# Tuning an antibody against a collagen-binding adhesion protein

A methionine, flexible and hydrophobic, lies on a strand of the target, a collagen-binding cell surface adherence protein from Bacilli. The binder facing it is an antibody Fv. All structures and binding changes here are predictions, not measurements.

Target: STGDVTLTKTDATTKAALAGAVYELQDATGKVLKMGLTTDTTGQLTVSGLTAGNYQFVETKAPSGYQLNAAPLSFTIKPNQTAVVTVAATDEPVTEPG

Starting design: VH: QVQLQQSGAELVRPGTSVKISCKASGYTITFPIIGWVKQRPGHGLEWIGDIDLKDGTTNYNEKFKGKATLTADTSSSTAYMQLSSLTSEDSAVYFCATRQHASGYWGQGTTLTVSS VL: DIQMTQSSSSFSVSLGDRTTITCKASEDIENMLAWFQQKPGNAPRLLISGASTLETGVPSRFSGSGSGKDYTLSITSLQTEDVATYYCQQMYSDLITFGGGTKLEIK

A model of the two together, with the target as the first chain:
Amino acid sequence: STGDVTLTKTDATTKAALAGAVYELQDATGKVLKMGLTTDTTGQLTVSGLTAGNYQFVETKAPSGYQLNAAPLSFTIKPNQTAVVTVAATDEPVTEPG
Amino acid sequence: QVQLQQSGAELVRPGTSVKISCKASGYTITFPIIGWVKQRPGHGLEWIGDIDLKDGTTNYNEKFKGKATLTADTSSSTAYMQLSSLTSEDSAVYFCATRQHASGYWGQGTTLTVSS
Amino acid sequence: DIQMTQSSSSFSVSLGDRTTITCKASEDIENMLAWFQQKPGNAPRLLISGASTLETGVPSRFSGSGSGKDYTLSITSLQTEDVATYYCQQMYSDLITFGGGTKLEIK
């Protein structure tokens, strides 16, 4: 069986939805399985049909005005996964140089 | 920012071996997989294989099994490629590059010349 | 293995013109495609990932499009610094493969 995951992207402080963040989906070993996954106007992206296993999202391009946060965001698809897995992601705005 | 620094040019005789290094600085957990690419003059690019700097896991292009051996020193964030039984066909520029982020970071290249 | 074919090995274009470079995969690669620019003596430079995502710091005159087996790199308003060889790369299979390259020349 397979499962689905939804990533929700927000401003780390204001919690406003962030469109335009681009992600890779990788397996637990770091192998890239999907590219170009982009958050929509509600700040969301969804990947469907994943086999059971451990995965991670990695941001490859931040939304305009935001700093890239490339730390991996891990999640698991269980055997017999019925609920959509959810992953929360945040970015900080670009701050003025000191 | 990840930077990949390769060892210098090599001039070697046929039938010998050579070991090329690729040191990652600014390494982050996001880009642990380093690949190796062959480019001969006037030819395109061939992926040789890759190695995960965190645990040494390798993946090889079948064409290069027996020719290339990939190893890593995790404490120094350095990948190595050994090329054995060298022939003139092995003369090329060899690059290291990250596998993740669509090969977004590349070393400067190492020129290998195999000459009798 | 997935073969990547760039149908033109070179062409001449005028400054300021729009140019497209094509890349065809032997099977559907699900947009797992990147474009690189390489100048003599240098390593390749990533321009586009995921078929259409412009890398930070790459001029906006570059863009990528396509899906399935057929992909294009577009350069609008061609500049002298765009003279280079361009390669596509697929990452869909375990074995990464590249197209043969397309060399852009000015006139």

Numbering runs sequentially along each chain. Binder residues are marked VH or VL, and unmarked residues are the target's. Each trial is compared with the parent sequence, the best design so far.

## Trial 1: VH D52S, VL L54W, VL M91E

VH D52 grazes T29, the VL L54 backbone hydrogen-bonds to K61, and VL M91 rests on M35. Do these substitutions strengthen predicted binding?

Result: No, it gets much weaker, and no reliable pose emerges. A charge against hydrophobic M35 is one possible cause.

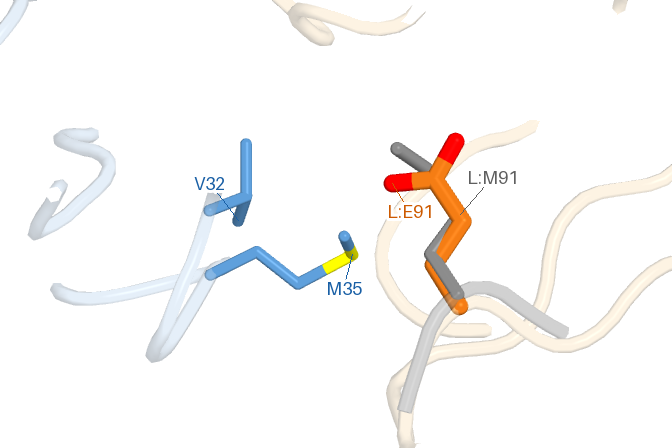
VL M91E near V32 and M35, with the old side chain gray, the new orange and target residues blue. The close-ups each come from a single predicted structure, whose polar contacts are dashed; the description keeps to bonds found in a majority of the models.

## Trial 2: VL E30Y, VL D94W

VL E30 brushes K34, and VL D94 forms a salt bridge with K31. How does predicted affinity change?

Result: It falls sharply, leaving the pose uncertain. Removing two acids near target lysines probably sacrifices charge attraction.

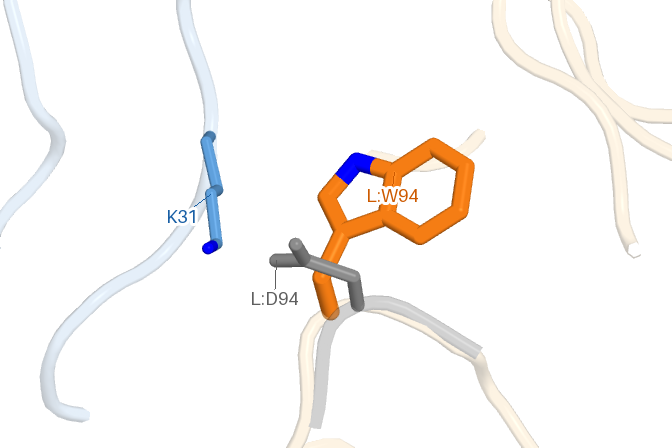
VL D94W near K31, overlaid on the parent's pose.

## Trial 3: VH I33S, VL M32F, VL M91S

VH I33 lies against G30, VL M32 against V32, L33 and M35, and VL M91 against M35. With these substitutions, would modelled binding get stronger?

Result: No, it would weaken greatly, with no dependable pose. The serines may remove hydrophobic cover, and rigid phenylalanine may fit worse than methionine.

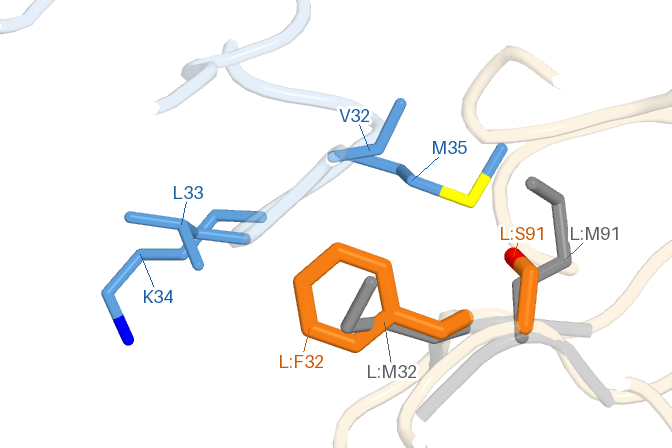
VL M32F and VL M91S near V32 through M35, overlaid on the parent's pose.

## Trial 4: VH Q100I, VH H101S, VL G50V

VH Q100 hydrogen-bonds to the G30 backbone. VH H101 touches T60 and bonds to E24 through its backbone, while VL G50 skims M35. Is this variant a stronger predicted partner?

Result: No, a far weaker one, without a convincing pose. Isoleucine cannot make glutamine's hydrogen bond, though any of the three could be responsible.

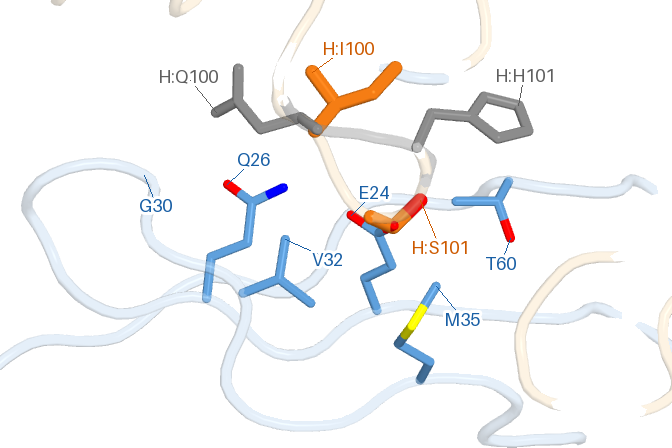
VH Q100I and VH H101S near E24, G30 and T60, overlaid on the parent's pose.

## Trial 5: VH I29L, VH I33F, VL D94N

VH I29 contacts P72, VH I33 covers G30, and VL D94 pairs with K31. Would this swap improve predicted binding?

Result: No, it is a large setback, and the pose is unresolved. Asparagine cannot form the salt bridge, and phenylalanine may crowd the G30 loop.

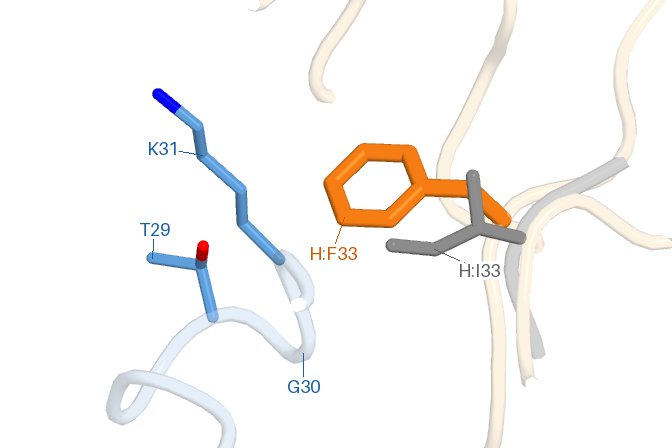
VH I33F near T29, G30 and K31, overlaid on the parent's pose.

## Trial 6: VH P32Y

VH P32, in CDR-H1, has no steady target contact. True or false: tyrosine here strengthens predicted binding?

Result: True, it improves, and VH P32Y is carried forward. The tyrosine makes no steady contact either, but VH A102 gains M35 packing and a backbone hydrogen bond to E24, while VH Q100 loses its G30 bond. Replacing rigid proline may let the loops resettle.

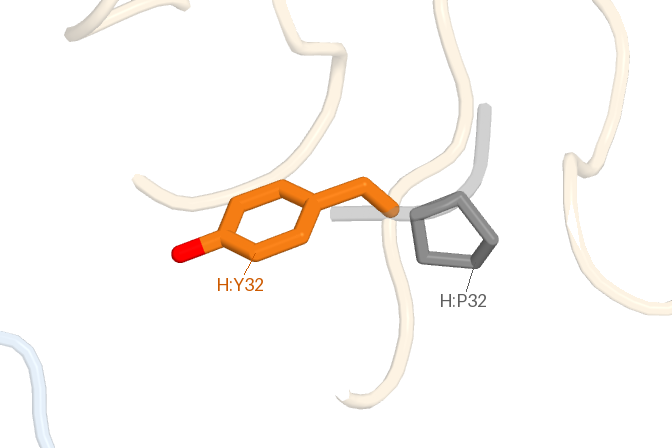
VH P32Y, with no target residue close enough to draw.

## Trial 7: VH I29S, VH D55T, VL T53I

In this parent, VH I29 and VH D55 lack steady contacts, and VL T53 sits on V22. Do these substitutions strengthen predicted binding?

Result: Yes, and all three are kept. VH S29 grazes P72, VH T55 remains unengaged, and VH Q100 gains a hydrogen bond to Q26. VL I53 plausibly gives V22 a more hydrophobic neighbour, though its share is unknown.

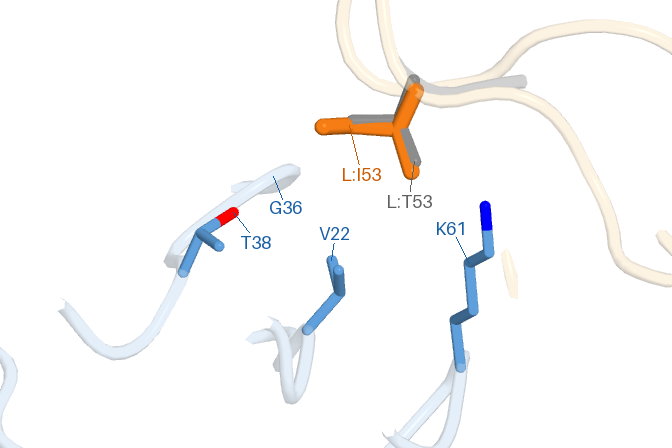
VL T53I near V22, G36, T38 and K61.

## Trial 8: VH F31L, VL L33W

VH F31 leans on A70, and VL L33 only brushes M35. What happens to predicted affinity?

Result: It rises, and both join the parent sequence. VL W33 still only brushes M35, while VL A51 gains packing on G36. VH L31 and VH T30 lose their hold on A70, and VH Y32 loses a hydrogen bond to Q56. These contacts do not readily explain the gain.

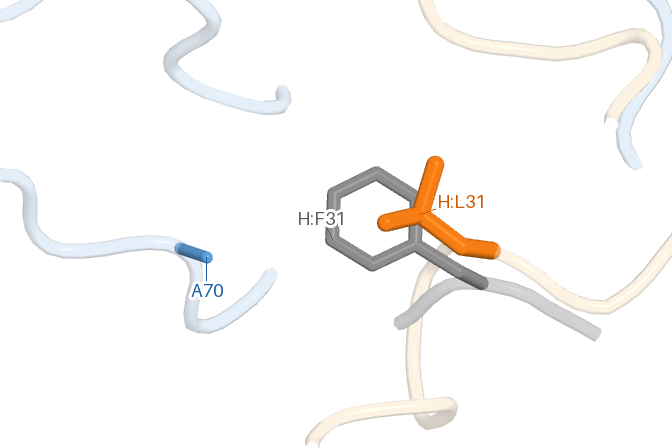
VH F31L near A70.

## Trial 9: VL S49G, VL L54F

Framework residue VL S49 skims M35, and the VL L54 backbone bonds to K61. With these substitutions, would modelled binding get stronger?

Result: No, it would weaken greatly, with no reliable pose. Phenylalanine retains the backbone groups, so its bulk or glycine's flexibility may unsettle CDR-L2.

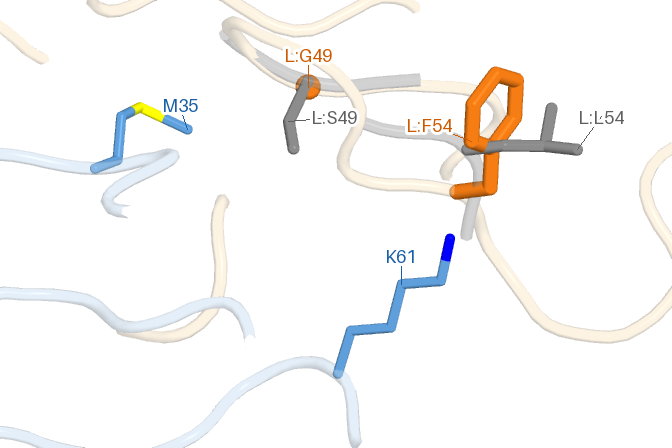
VL S49G and VL L54F near M35 and K61.

## Trial 10: VH T30R, VL L54I, VL D94Y

VH T30 rests on V58 and P72, VL L54 bonds to K61, and VL D94 pairs with K31. Is this variant a stronger predicted partner?

Result: No, a much weaker one. VH R30 contacts V58 and A70 and hydrogen-bonds to the E59 backbone, VL I54 keeps the K61 bond, and hydrogen bonds to Q26 and Q56 return. VL Y94 merely lies against K31, so the lost salt bridge may outweigh these additions.

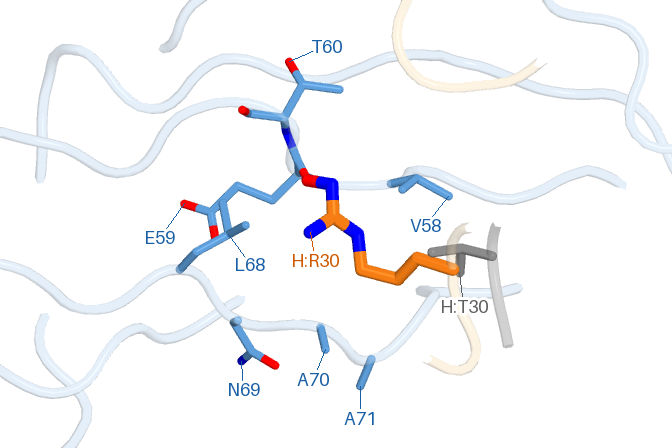
VH T30R near V58, E59 and A70.

## Trial 11: VL G50L

VL G50 lightly touches M35 and G36. Would swapping in leucine improve predicted binding?

Result: No, it is a major setback, with no dependable pose. There is probably little room for a side chain here, which also fits the valine in trial 4.

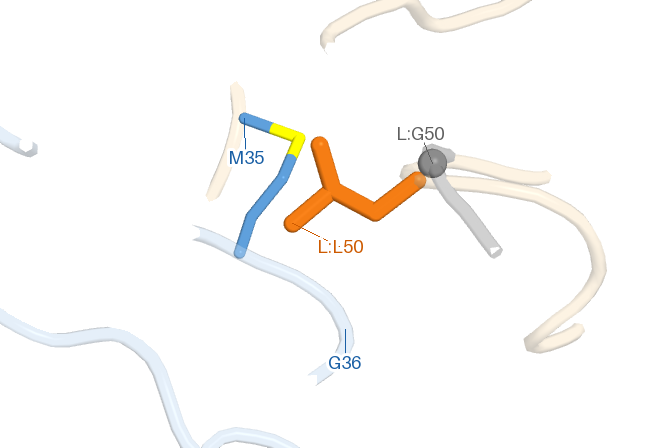
VL G50L near M35 and G36, overlaid on the parent's pose.

## Trial 12: VH S29W, VH Q100N, VH H101Y

VH S29 grazes P72, VH Q100 now lies on V32, and VH H101 engages E24 and T60. True or false: these substitutions strengthen predicted binding?

Result: False, it gets far weaker. VH Y101 keeps both contacts and adds V58, but VH W29 finds no steady partner and the shorter VH N100 only brushes its neighbours. VH T30 loses V58 and P72 as VH L31 reaches P72, suggesting that CDR-H1 is displaced.

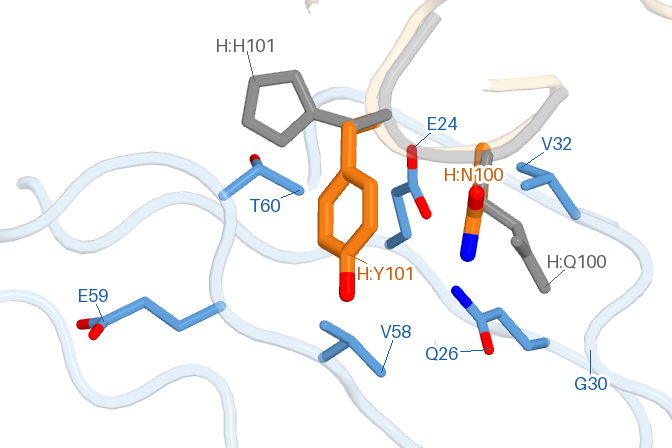
VH Q100N and VH H101Y near E24, V32, V58 and T60.

## Trial 13: VH Y32R

VH Y32 lightly touches Q26, T29, G30 and Q56. Does arginine strengthen predicted binding?

Result: No, it gets much weaker, and the pose is uncertain. A long, charged side chain may be hard to accommodate among these uncharged residues.

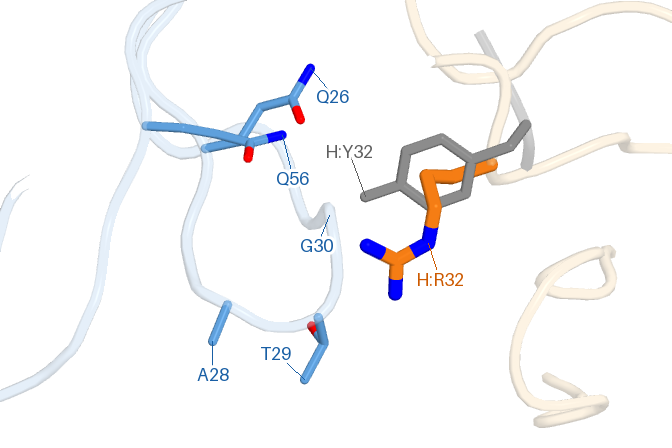
VH Y32R near Q26, T29, G30 and Q56, overlaid on the parent's pose.

## Trial 14: VH H101S

VH H101 rests on T60, and its backbone bonds to E24. How does predicted affinity respond to serine alone?

Result: It falls steeply. The backbone bond survives but the T60 packing disappears, suggesting that the ring itself matters.

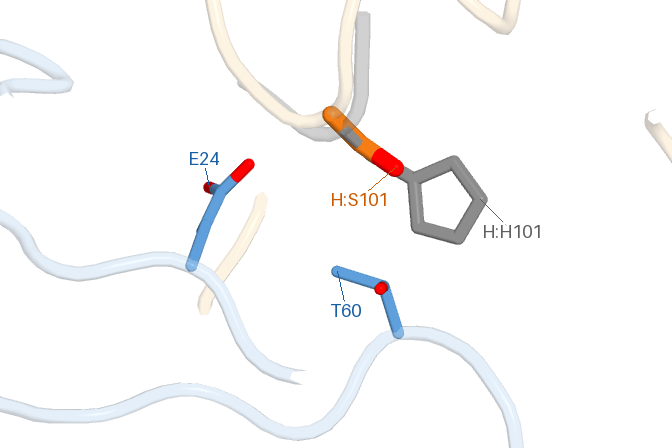
VH H101S near E24 and T60.

## Trial 15: VH S29F, VH I33E

VH S29 skims P72, and VH I33 covers G30. With these substitutions, would modelled binding get stronger?

Result: No, it would weaken greatly. VH F29 has no steady contact, VH E33 only grazes G30 and K31, and VH Y27 loses its A70 packing. Glutamate seems a poor replacement for hydrophobic cover, even near a lysine.

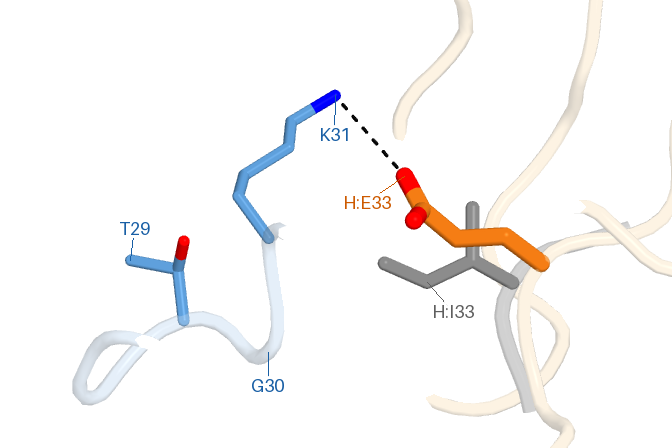
VH I33E near T29, G30 and K31.

## Trial 16: VH T30G, VH Y32F, VL D94H

VH T30 contacts V58 and P72, VH Y32 brushes the G30 loop, and VL D94 pairs with K31. Is this variant a stronger predicted partner?

Result: No, a far weaker one. VH G30 trades packing for a backbone hydrogen bond with A70, VH F32 has no steady contact, and VL H94 just skims K31. VH Q100 gains Q26 packing, while VH Y27 loses that on A70. Lost packing and the missing salt bridge may both contribute.

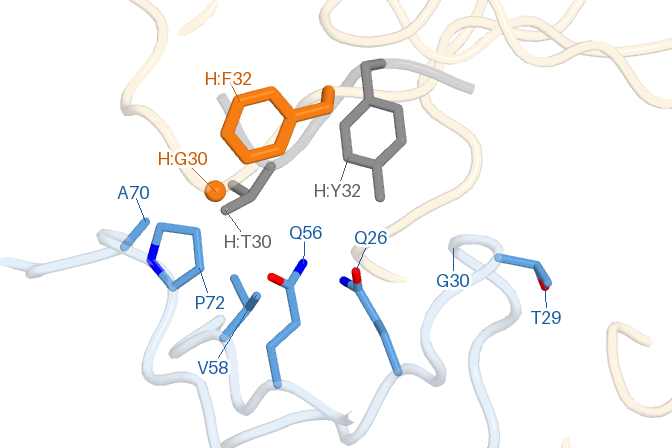
VH T30G and VH Y32F near G30, V58, A70 and P72.

## Trial 17: VH Q100D

VH Q100, in CDR-H3, lies on V32. Would swapping in aspartate improve predicted binding?

Result: No, it is a large setback, without a convincing pose. Like the earlier asparagine, aspartate may be too short, and nearby E24 could repel its charge.

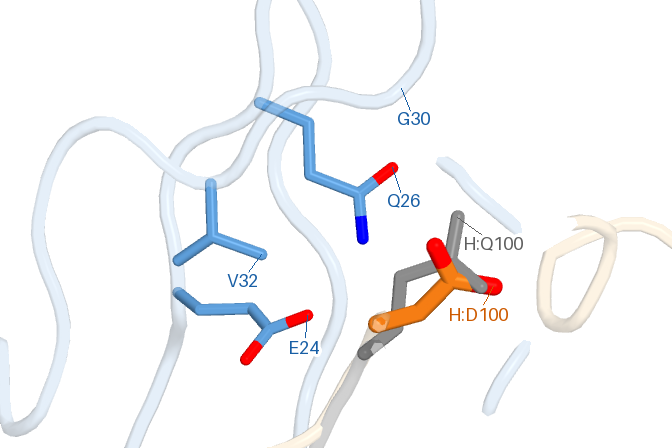
VH Q100D near E24, Q26 and V32, overlaid on the parent's pose.

## Trial 18: VH S29P, VH Y32F

VH S29 grazes P72, and VH Y32 brushes Q26, T29, G30 and Q56. True or false: this pair strengthens predicted binding?

Result: False, it is essentially unchanged, so the parent sequence stays. VH P29 skims A70, and VH F32 settles against T29 and G30. The tyrosine's hydroxyl appears dispensable, at least alongside this proline.

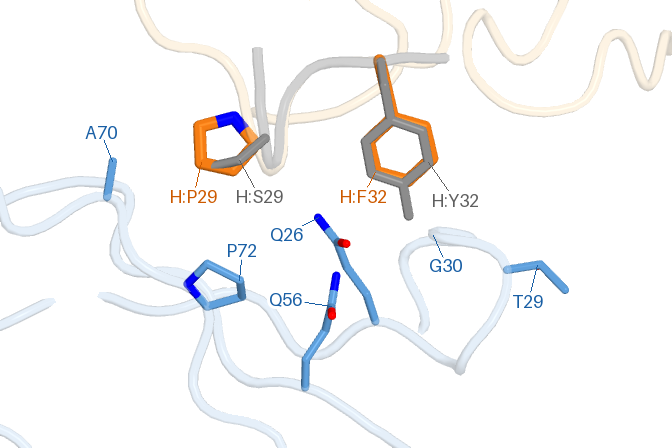
VH S29P and VH Y32F near T29, G30, A70 and P72.

## The final design

The best design comes from trial 8 and carries VH I29S, VH F31L, VH P32Y, VH D55T, VL L33W and VL T53I. Its predicted binding is far better than the starting design's, and its interface is modelled with confidence.

Final design: VH: QVQLQQSGAELVRPGTSVKISCKASGYTSTLYIIGWVKQRPGHGLEWIGDIDLKTGTTNYNEKFKGKATLTADTSSSTAYMQLSSLTSEDSAVYFCATRQHASGYWGQGTTLTVSS VL: DIQMTQSSSSFSVSLGDRTTITCKASEDIENMWAWFQQKPGNAPRLLISGASILETGVPSRFSGSGSGKDYTLSITSLQTEDVATYYCQQMYSDLITFGGGTKLEIK

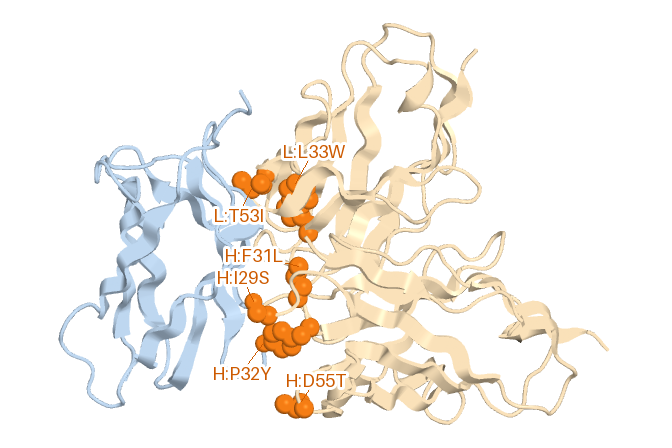
The final complex, with the target pale blue, the binder pale orange and the changed side chains as orange spheres.

## What this target wants

The predictions favor hydrophobic cover: VL M32 over V32 through M35, VL M91 on M35, VL I53 on V22 and VH I33 on G30. They also favor an acid at VL 94 facing K31 and backbone hydrogen bonds from VH H101 to E24 and VL L54 to K61. VH T30 packs against V58 and P72, and VH Y27 hydrogen-bonds to the backbone of A70 and A71. Most of these preferences rest on contacts and combined substitutions.

Single substitutions give firmer evidence. The predictions favor tyrosine over proline or arginine at VH 32, glutamine over aspartate against V32 at VH 100, histidine over serine against T60 at VH 101, and glycine over leucine at VL 50. They argue against crowding M35 and G36, putting charges on hydrophobic contacts or surrendering the K31 salt bridge.